Biochemist: The target is the ribosomal processing cysteine protease Prp: MIKVTVFRNDNGICKGFQCMGHAGYAGFGQDIVCAAVSVLVVNTINSIEEFTDDAIACEVKEENGDVKLEFTADISNESRLLVESMLLGLRGVEQEYGKDFIVIED

The starting nanobody, numbered sequentially, is: QVQLQESGGGLVQPGGSLRLSCAASGSISSIKAMGWYRQVPGKERELVATIGLVGRKNFADSARGRFTISRGNAKNTVYLQMNNLKPEDTAVYYCWSRLGRRRGSETWGQGTQVTVSS

Modelled complex:
């Protein structure tokens, strides 16, 4: 099971997110749930890094690909949109494959 | 407060290969992208290749297909594998990193000479 967690302040503003775990949908190298989630998360982080000036801290565990991103200052409108785009895609994966493989905690 | 130390430069014949290494020390938790630029005397530094936090790579056209860039797992290191070297690749190669916030947050190594000559 993959767990995606979104961190928000009291006003609902995103402070960061993390993606941890393994879906277990198929054998190693053929898990389409893991692949779909990884592309969505990685592309979002790359887009924030490339297209915004937001201050971020990013941790990646190389052995399993677990990732955490935190906004260390105020999140830009551009980054808010990018995170919502990522969540739209992740909810689609959750709907298609079910909560045995991916859970989104927002 | 990040310091970058290059190694691996030298003299090589056309068609040869070199592997450059760069190690970061100091406040390494603030490092975002890392990469390599090069400079021919009398010209401005030019991009060779960069690699981001989650592995996104960018290459100058002159390097694409001949050079590869990688980043060390648990270490704040970046590597440039240069294959099929040409005399035009002769330059001082500088390790580069972007720290913290994008604006004004770059640091540079001291450079390592690469010379491609018969």
């Amino acid at each position: 099971m993959i767990k995606v967690t979104v961190f928000r302040n009291d006003n609902g503003i995103c402070k960061g997110f993390q993606c941890m775990g393994h879906a277990g949908y198929a054998g190693f190298g053929q898990d389409i749930v893991c692949a779909a989630v990884s592309v969505l998360v990685v592309n979002t982080i790359n887009s924030i890094e490339e297209f915004t000036d937001d201050a971020i801290a990013c941790e990646v565990k190389e052995e399993n690909g677990d990732v955490k991103l935190e906004f260390t200052a105020d999140i830009s409108n551009e980054s808010r949109l990018l995170v919502e785009s990522m969540l739209l895609g992740l909810r689609g994966v959750e709907q298609e494959y079910g909560k045995d493989f991916i859970v989104i905690e927002d | 407060q990040v310091q970058l130390q290059e190694s691996g430069g030298g003299l090589v014949q056309p068609g040869g290969s070199l592997r450059l290494s760069c190690a970061a020390s100091g406040s390494i938790s603030s490092i975002k992208a890392m990469g390599w630029y090069r400079q021919v005397p009398g010209k401005e530094r030019e991009l060779v290749a960069t690699i981001g936090l989650v592995g996104r790579k960018n290459f100058a056209d002159s390097a694409r297909g001949r050079f590869t860039i990688s980043r060390g797992n648990a270490k704040n290191t970046v590597y440039l594998q240069m294959n099929n070297l040409k005399p035009e690749d002769t330059a001082v190669y500088y390790c580069w990193s972007r720290l913290g916030r994008r604006r004004g947050s770059e640091t540079w190594g001291q450079g390592t000479q690469v010379t491609v000559s018969s």

Structural biologist: All structures and effects here are model predictions, untested by experiment.

Biochemist: True or false: R101G, in the binder's CDR3, changes predicted binding very little.

Structural biologist: False; it improves. The starting nanobody has no reliable pose, whereas G101 hydrogen-bonds through its backbone to target loop residues T52 and D53. Glycine may ease that close approach. This becomes the parent sequence.

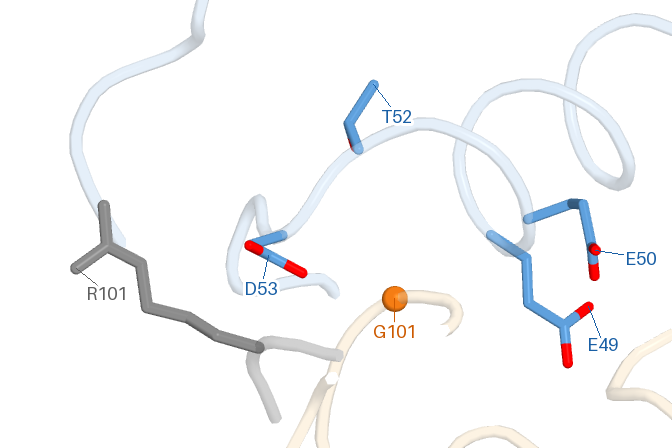
R101G near target T52 and D53, with the old binder overlaid on the new pose (old side chain gray, new orange, target blue). These views use one predicted model apiece and draw its polar contacts as dashes; only those that persist from model to model count as bonds in the text.

Biochemist: Is predicted binding diminished by L53F in CDR2 together with G101R?

Structural biologist: Yes, greatly, and no dependable pose remains. Binder L53 lay against target E49, I56 and C58. Phenylalanine may fit poorly there, but the glycine is gone too.

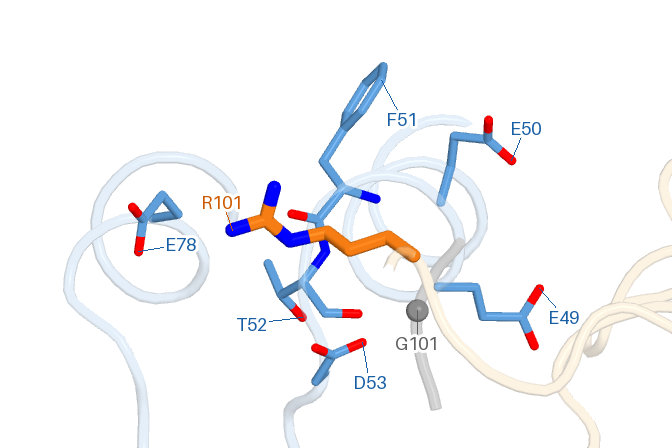
G101R near target F51, T52 and D53.

Biochemist: Is L53G with R102K a predicted gain in affinity?

Structural biologist: No, a large loss, with no settled pose. Glycine removes the leucine's packing surface, and lysine replaces the CDR3 arginine that paired with target E50. Either could matter.

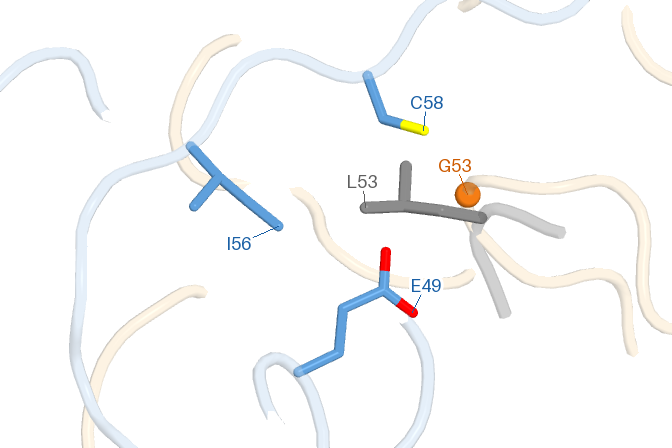
L53G near target E49, I56 and C58.

Biochemist: True or false: V54G with G101E hardly alters predicted binding.

Structural biologist: False; it deteriorates sharply, and the pose becomes uncertain. Binder V54 covered I45 on the target helix, which glycine is ill equipped to do. Glutamate may also be repelled by this acidic surface.

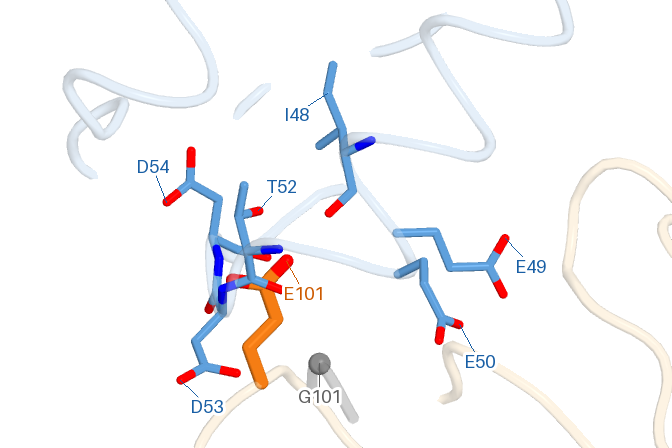
G101E, overlaid on the earlier pose, near target E49, E50 and D53.

Biochemist: Do V54G, R56L, G101F and R102K together diminish predicted binding?

Structural biologist: Yes, severely. These positions contacted target I45, N46, the T52–D53 loop and E50, respectively. With no credible pose left, the blame cannot be divided.

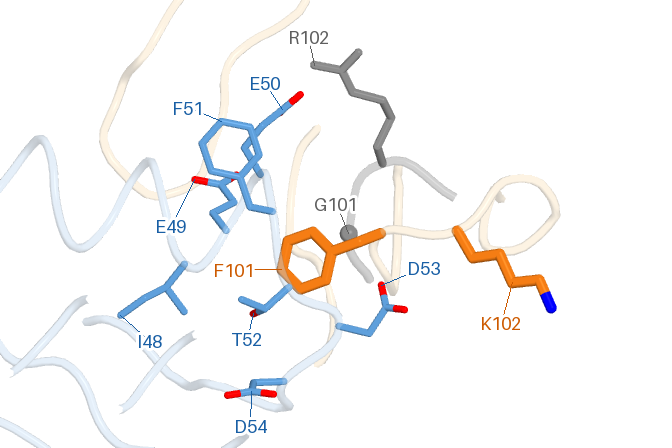
G101F and R102K, overlaid on the earlier pose, near target E50, T52 and D53.

Biochemist: Do A33P in CDR1 and G52R, V54S and R56Y in CDR2 raise predicted affinity?

Structural biologist: Yes, greatly. Binder A33 and G52 only grazed target E49. Now P33 rests on it, while R52 packs against N46 and E49 and forms salt bridges with E49 and E50. S54 keeps the contact with target I45 and adds a hydrogen bond to N46; Y56 extends the old N46 contact to V42.

Framework N73 also bonds to the target's C58 backbone, though L53 stops packing against E49. Charge complementarity plausibly helps, but no edit is isolated. All are carried into the parent sequence.

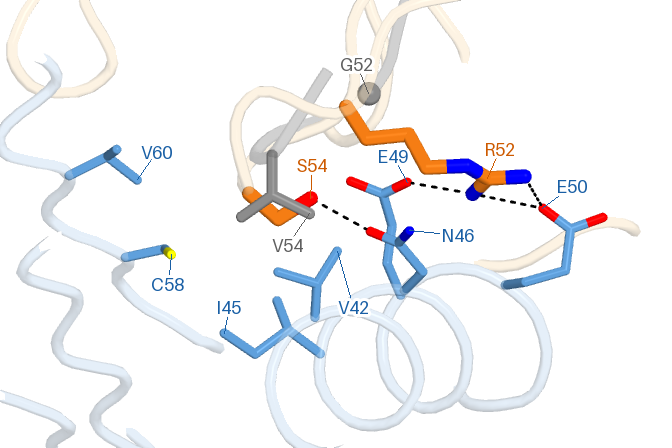
V54S and G52R near target I45, N46, E49 and E50.

Biochemist: True or false: I28T with K32R, both in CDR1, leaves predicted binding much the same.

Structural biologist: False; it improves. Binder K32 lay against target E49 and bonded to the D54 backbone. R32 does likewise and adds the backbones of E49 and T52, while L53 regains its E49 packing. Position 28 makes no lasting contact either way, so arginine's broad hydrogen-bonding head is the likelier cause. Both edits join the parent sequence.

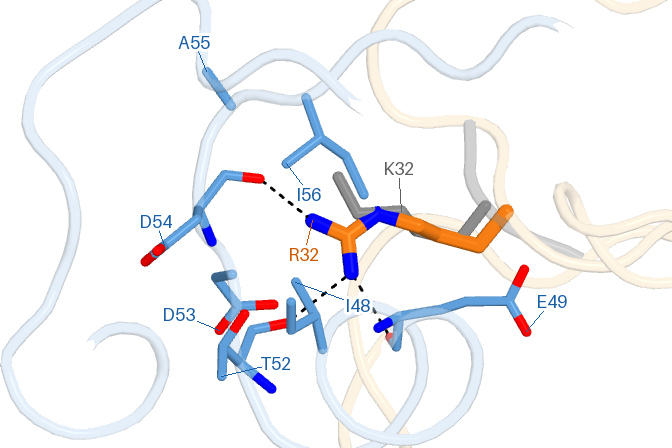
K32R near target E49, T52 and D54.

Biochemist: Is predicted binding diminished in the R32Y variant?

Structural biologist: Yes, greatly. Tyrosine keeps the E49 packing and D54 bond and reaches target I56, but loses the bonds to the E49 and T52 backbones. Binder G101 and R102 lose backbone bonds too, although R102 gains a salt bridge with target D53. A ring seems a poor substitute for arginine's hydrogen-bond donors.

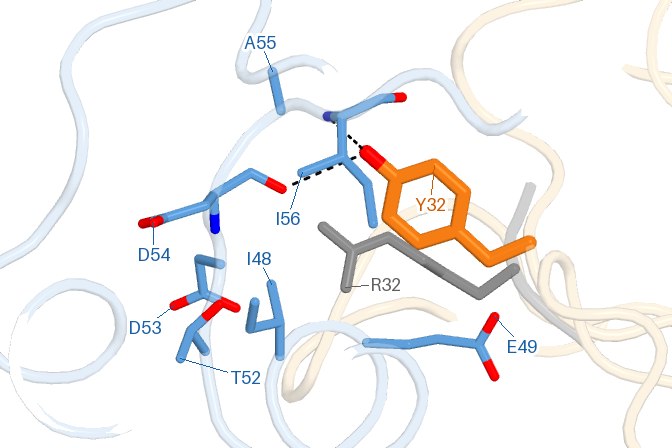
R32Y near target E49, T52, D54 and I56.

Biochemist: Is R52Y predicted to be a gain-of-affinity edit?

Structural biologist: No, affinity drops steeply. Tyrosine still lies against target N46 and E49 and hydrogen-bonds to E50, but the salt bridges vanish, as does binder P33's packing. That suggests this position needs positive charge as well as bulk.

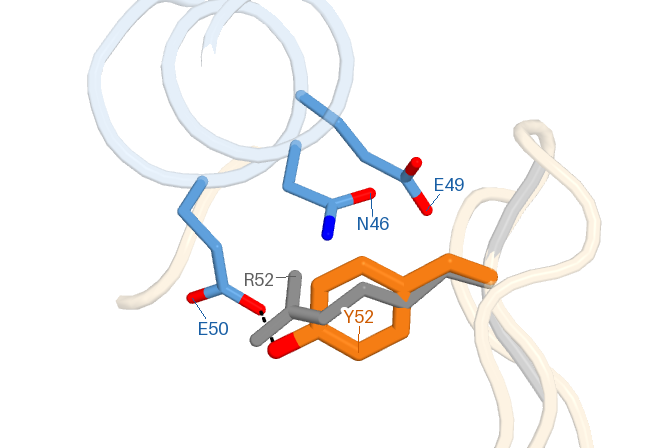
R52Y near target N46, E49 and E50.

Biochemist: True or false: R32K, R52G, Y56R and G101R together barely change predicted binding.

Structural biologist: False; it deteriorates badly. Of the target backbone bonds, K32 keeps only D54, and G52 gives up the salt bridges. R56 trades target V42 for N46 and E50. R101 keeps the D53 bond and adds F51 and T52 contacts, while neighboring R102 loses its hold on E50 and F51. Arginines elsewhere apparently fail to compensate.

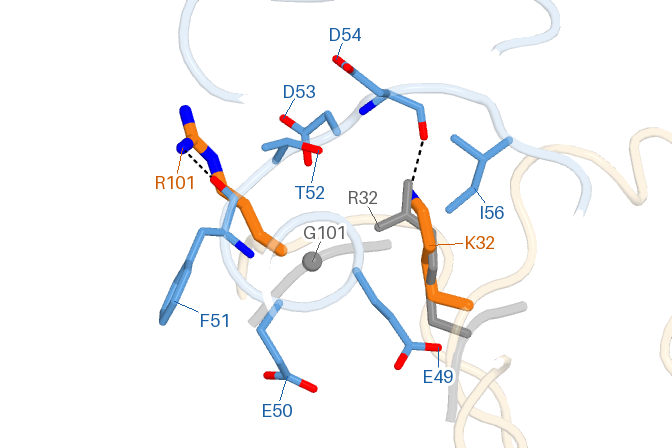
R32K and G101R near target E49, F51, T52, D53 and D54.

Biochemist: Does R32L diminish predicted binding?

Structural biologist: Yes, greatly. Leucine's side chain cannot donate hydrogen bonds, and it makes no stable target contact where arginine held the E49, T52 and D54 backbones. Binder L53 also slips off E49.

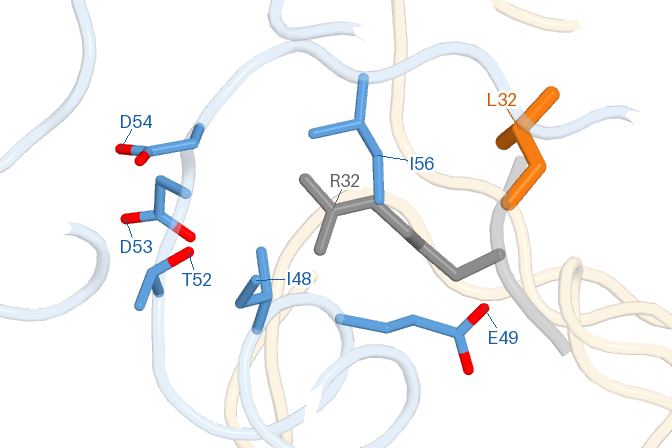
R32L near target E49, T52 and D54.

Biochemist: Is the combination of R52H, L53H, G100R and R102Y a predicted gain?

Structural biologist: No, a large loss, without a trustworthy pose. It replaces the arginines engaging target E50, the leucine against C58, and a glycine skimming E49 and D53. Histidine is shorter than arginine and mostly neutral, which may contribute.

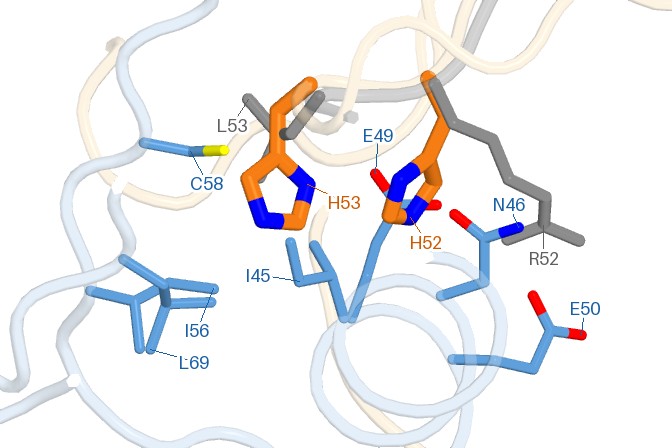
R52H and L53H, overlaid on the earlier pose, near target E49, E50 and C58.

Biochemist: True or false: S54D with G55D has little effect on predicted binding.

Structural biologist: False; it deteriorates sharply, and no clear pose emerges. Binder S54 contacted target I45 and N46, and G55 brushed V60. Carboxylates probably sit badly beside those hydrophobic residues and near target E62.

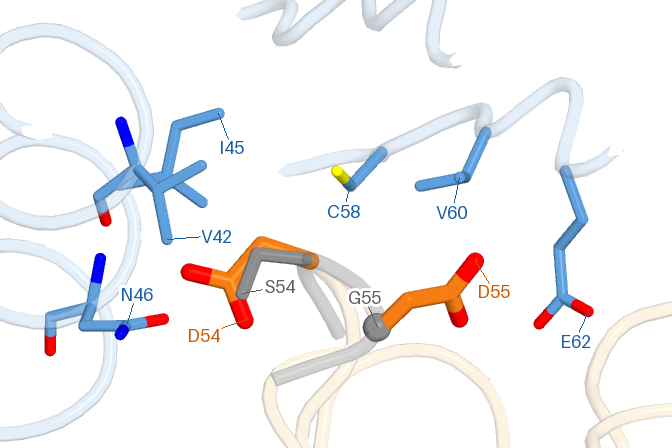
S54D and G55D, overlaid on the earlier pose, near target I45, N46, V60 and E62.

Biochemist: Is predicted binding diminished by restoring starting residues with R32K, R52G, S54V and Y56R?

Structural biologist: Yes, greatly. K32 loses the target E49 and T52 backbones, G52 the salt bridges, and V54 the N46 hydrogen bond. New contacts, including R56 with target E50 and G101 with T52, seem insufficient to offset this.

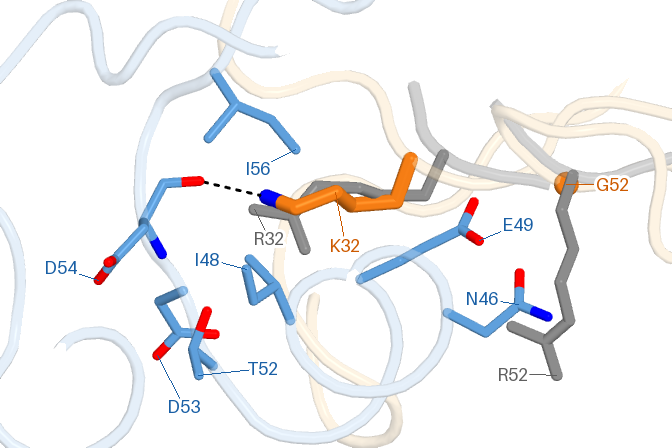
R32K and R52G near target N46, E49, T52 and D54.

Biochemist: Is Y56W a predicted gain in affinity?

Structural biologist: No, affinity is essentially unchanged. Either ring rests on target V42, so the larger one appears to add nothing. The parent sequence keeps tyrosine.

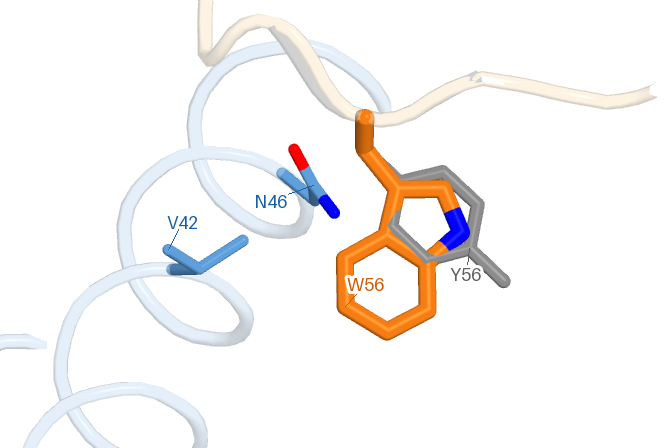
Y56W near target V42 and N46.

Biochemist: True or false: R32K with S54R changes predicted binding very little.

Structural biologist: False; it deteriorates greatly, leaving no reliable pose. Lysine has fewer donors for the target backbone, and arginine may crowd target I45 and N46 where serine fitted. Their effects cannot be separated.

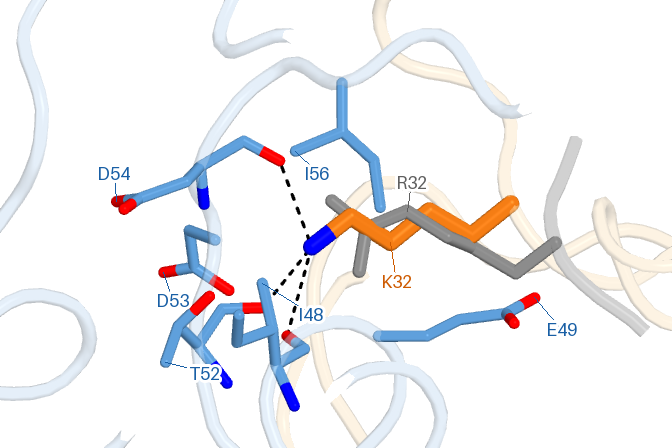
R32K near target E49, T52 and D54.

Biochemist: Do R52G, S54V, Y56R and L99I diminish predicted binding?

Structural biologist: Yes, greatly, even with R32 retained. The binder loses R52's salt bridges and Y56's contact with target V42, as R56 lies against N46 instead. V54 adds target V60 but forfeits the N46 hydrogen bond. CDR3 position 99 has no persistent contact either way, so the CDR2 edits are probably responsible.

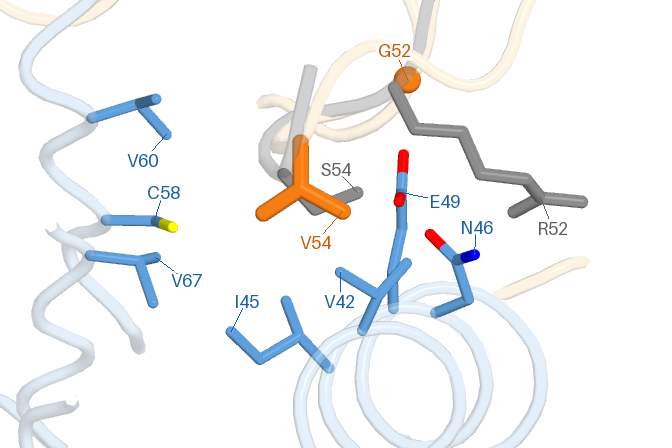
S54V and R52G near target I45, N46, E49 and V60.

Biochemist: Which design is best overall?

Structural biologist: The one carrying I28T, K32R, A33P, G52R, V54S, R56Y and R101G. It has a confident modelled interface and far better predicted binding than the start: QVQLQESGGGLVQPGGSLRLSCAASGSTSSIRPMGWYRQVPGKERELVATIRLSGYKNFADSARGRFTISRGNAKNTVYLQMNNLKPEDTAVYYCWSRLGGRRGSETWGQGTQVTVSS

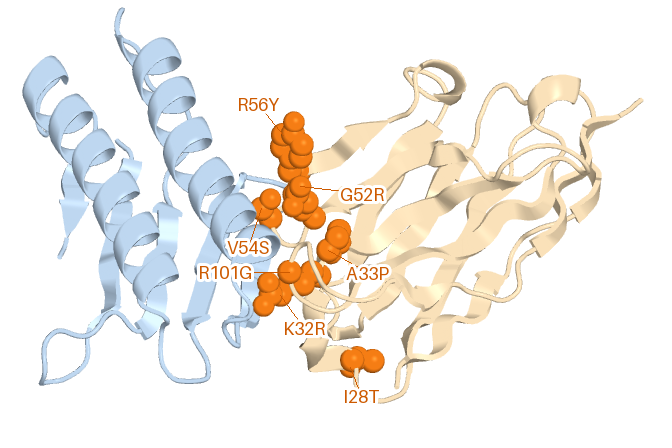
The final complex, with the target pale blue, the binder pale orange and side chains that differ from the start as orange spheres.

Biochemist: What does this target want from a binder?

Structural biologist: The predictions favor arginines placed around its acidic helix end and the following loop. Single edits support binder R32, which bonds to the target's E49, T52 and D54 backbones, and R52, which pairs with E49 and E50. Binder R98 also pairs with E50, and R102 contacts E50 and F51. Glycine is favored at 101, beside target D53.

Around that core, the models favor tyrosine or tryptophan at 56, against target V42. Less certain, since they never change alone, are leucine at 53 against target E49 and C58, small polar serine at 54 by I45 and N46, and proline at 33 on E49. Framework N73 adds a bond to the target's C58 backbone.

The predictions argue against neutral replacements for R32 or R52 and, more tentatively, against acidic residues at 54, 55 or 101 and bulky ones at 101. Positive charge appears to pay only where it is well positioned.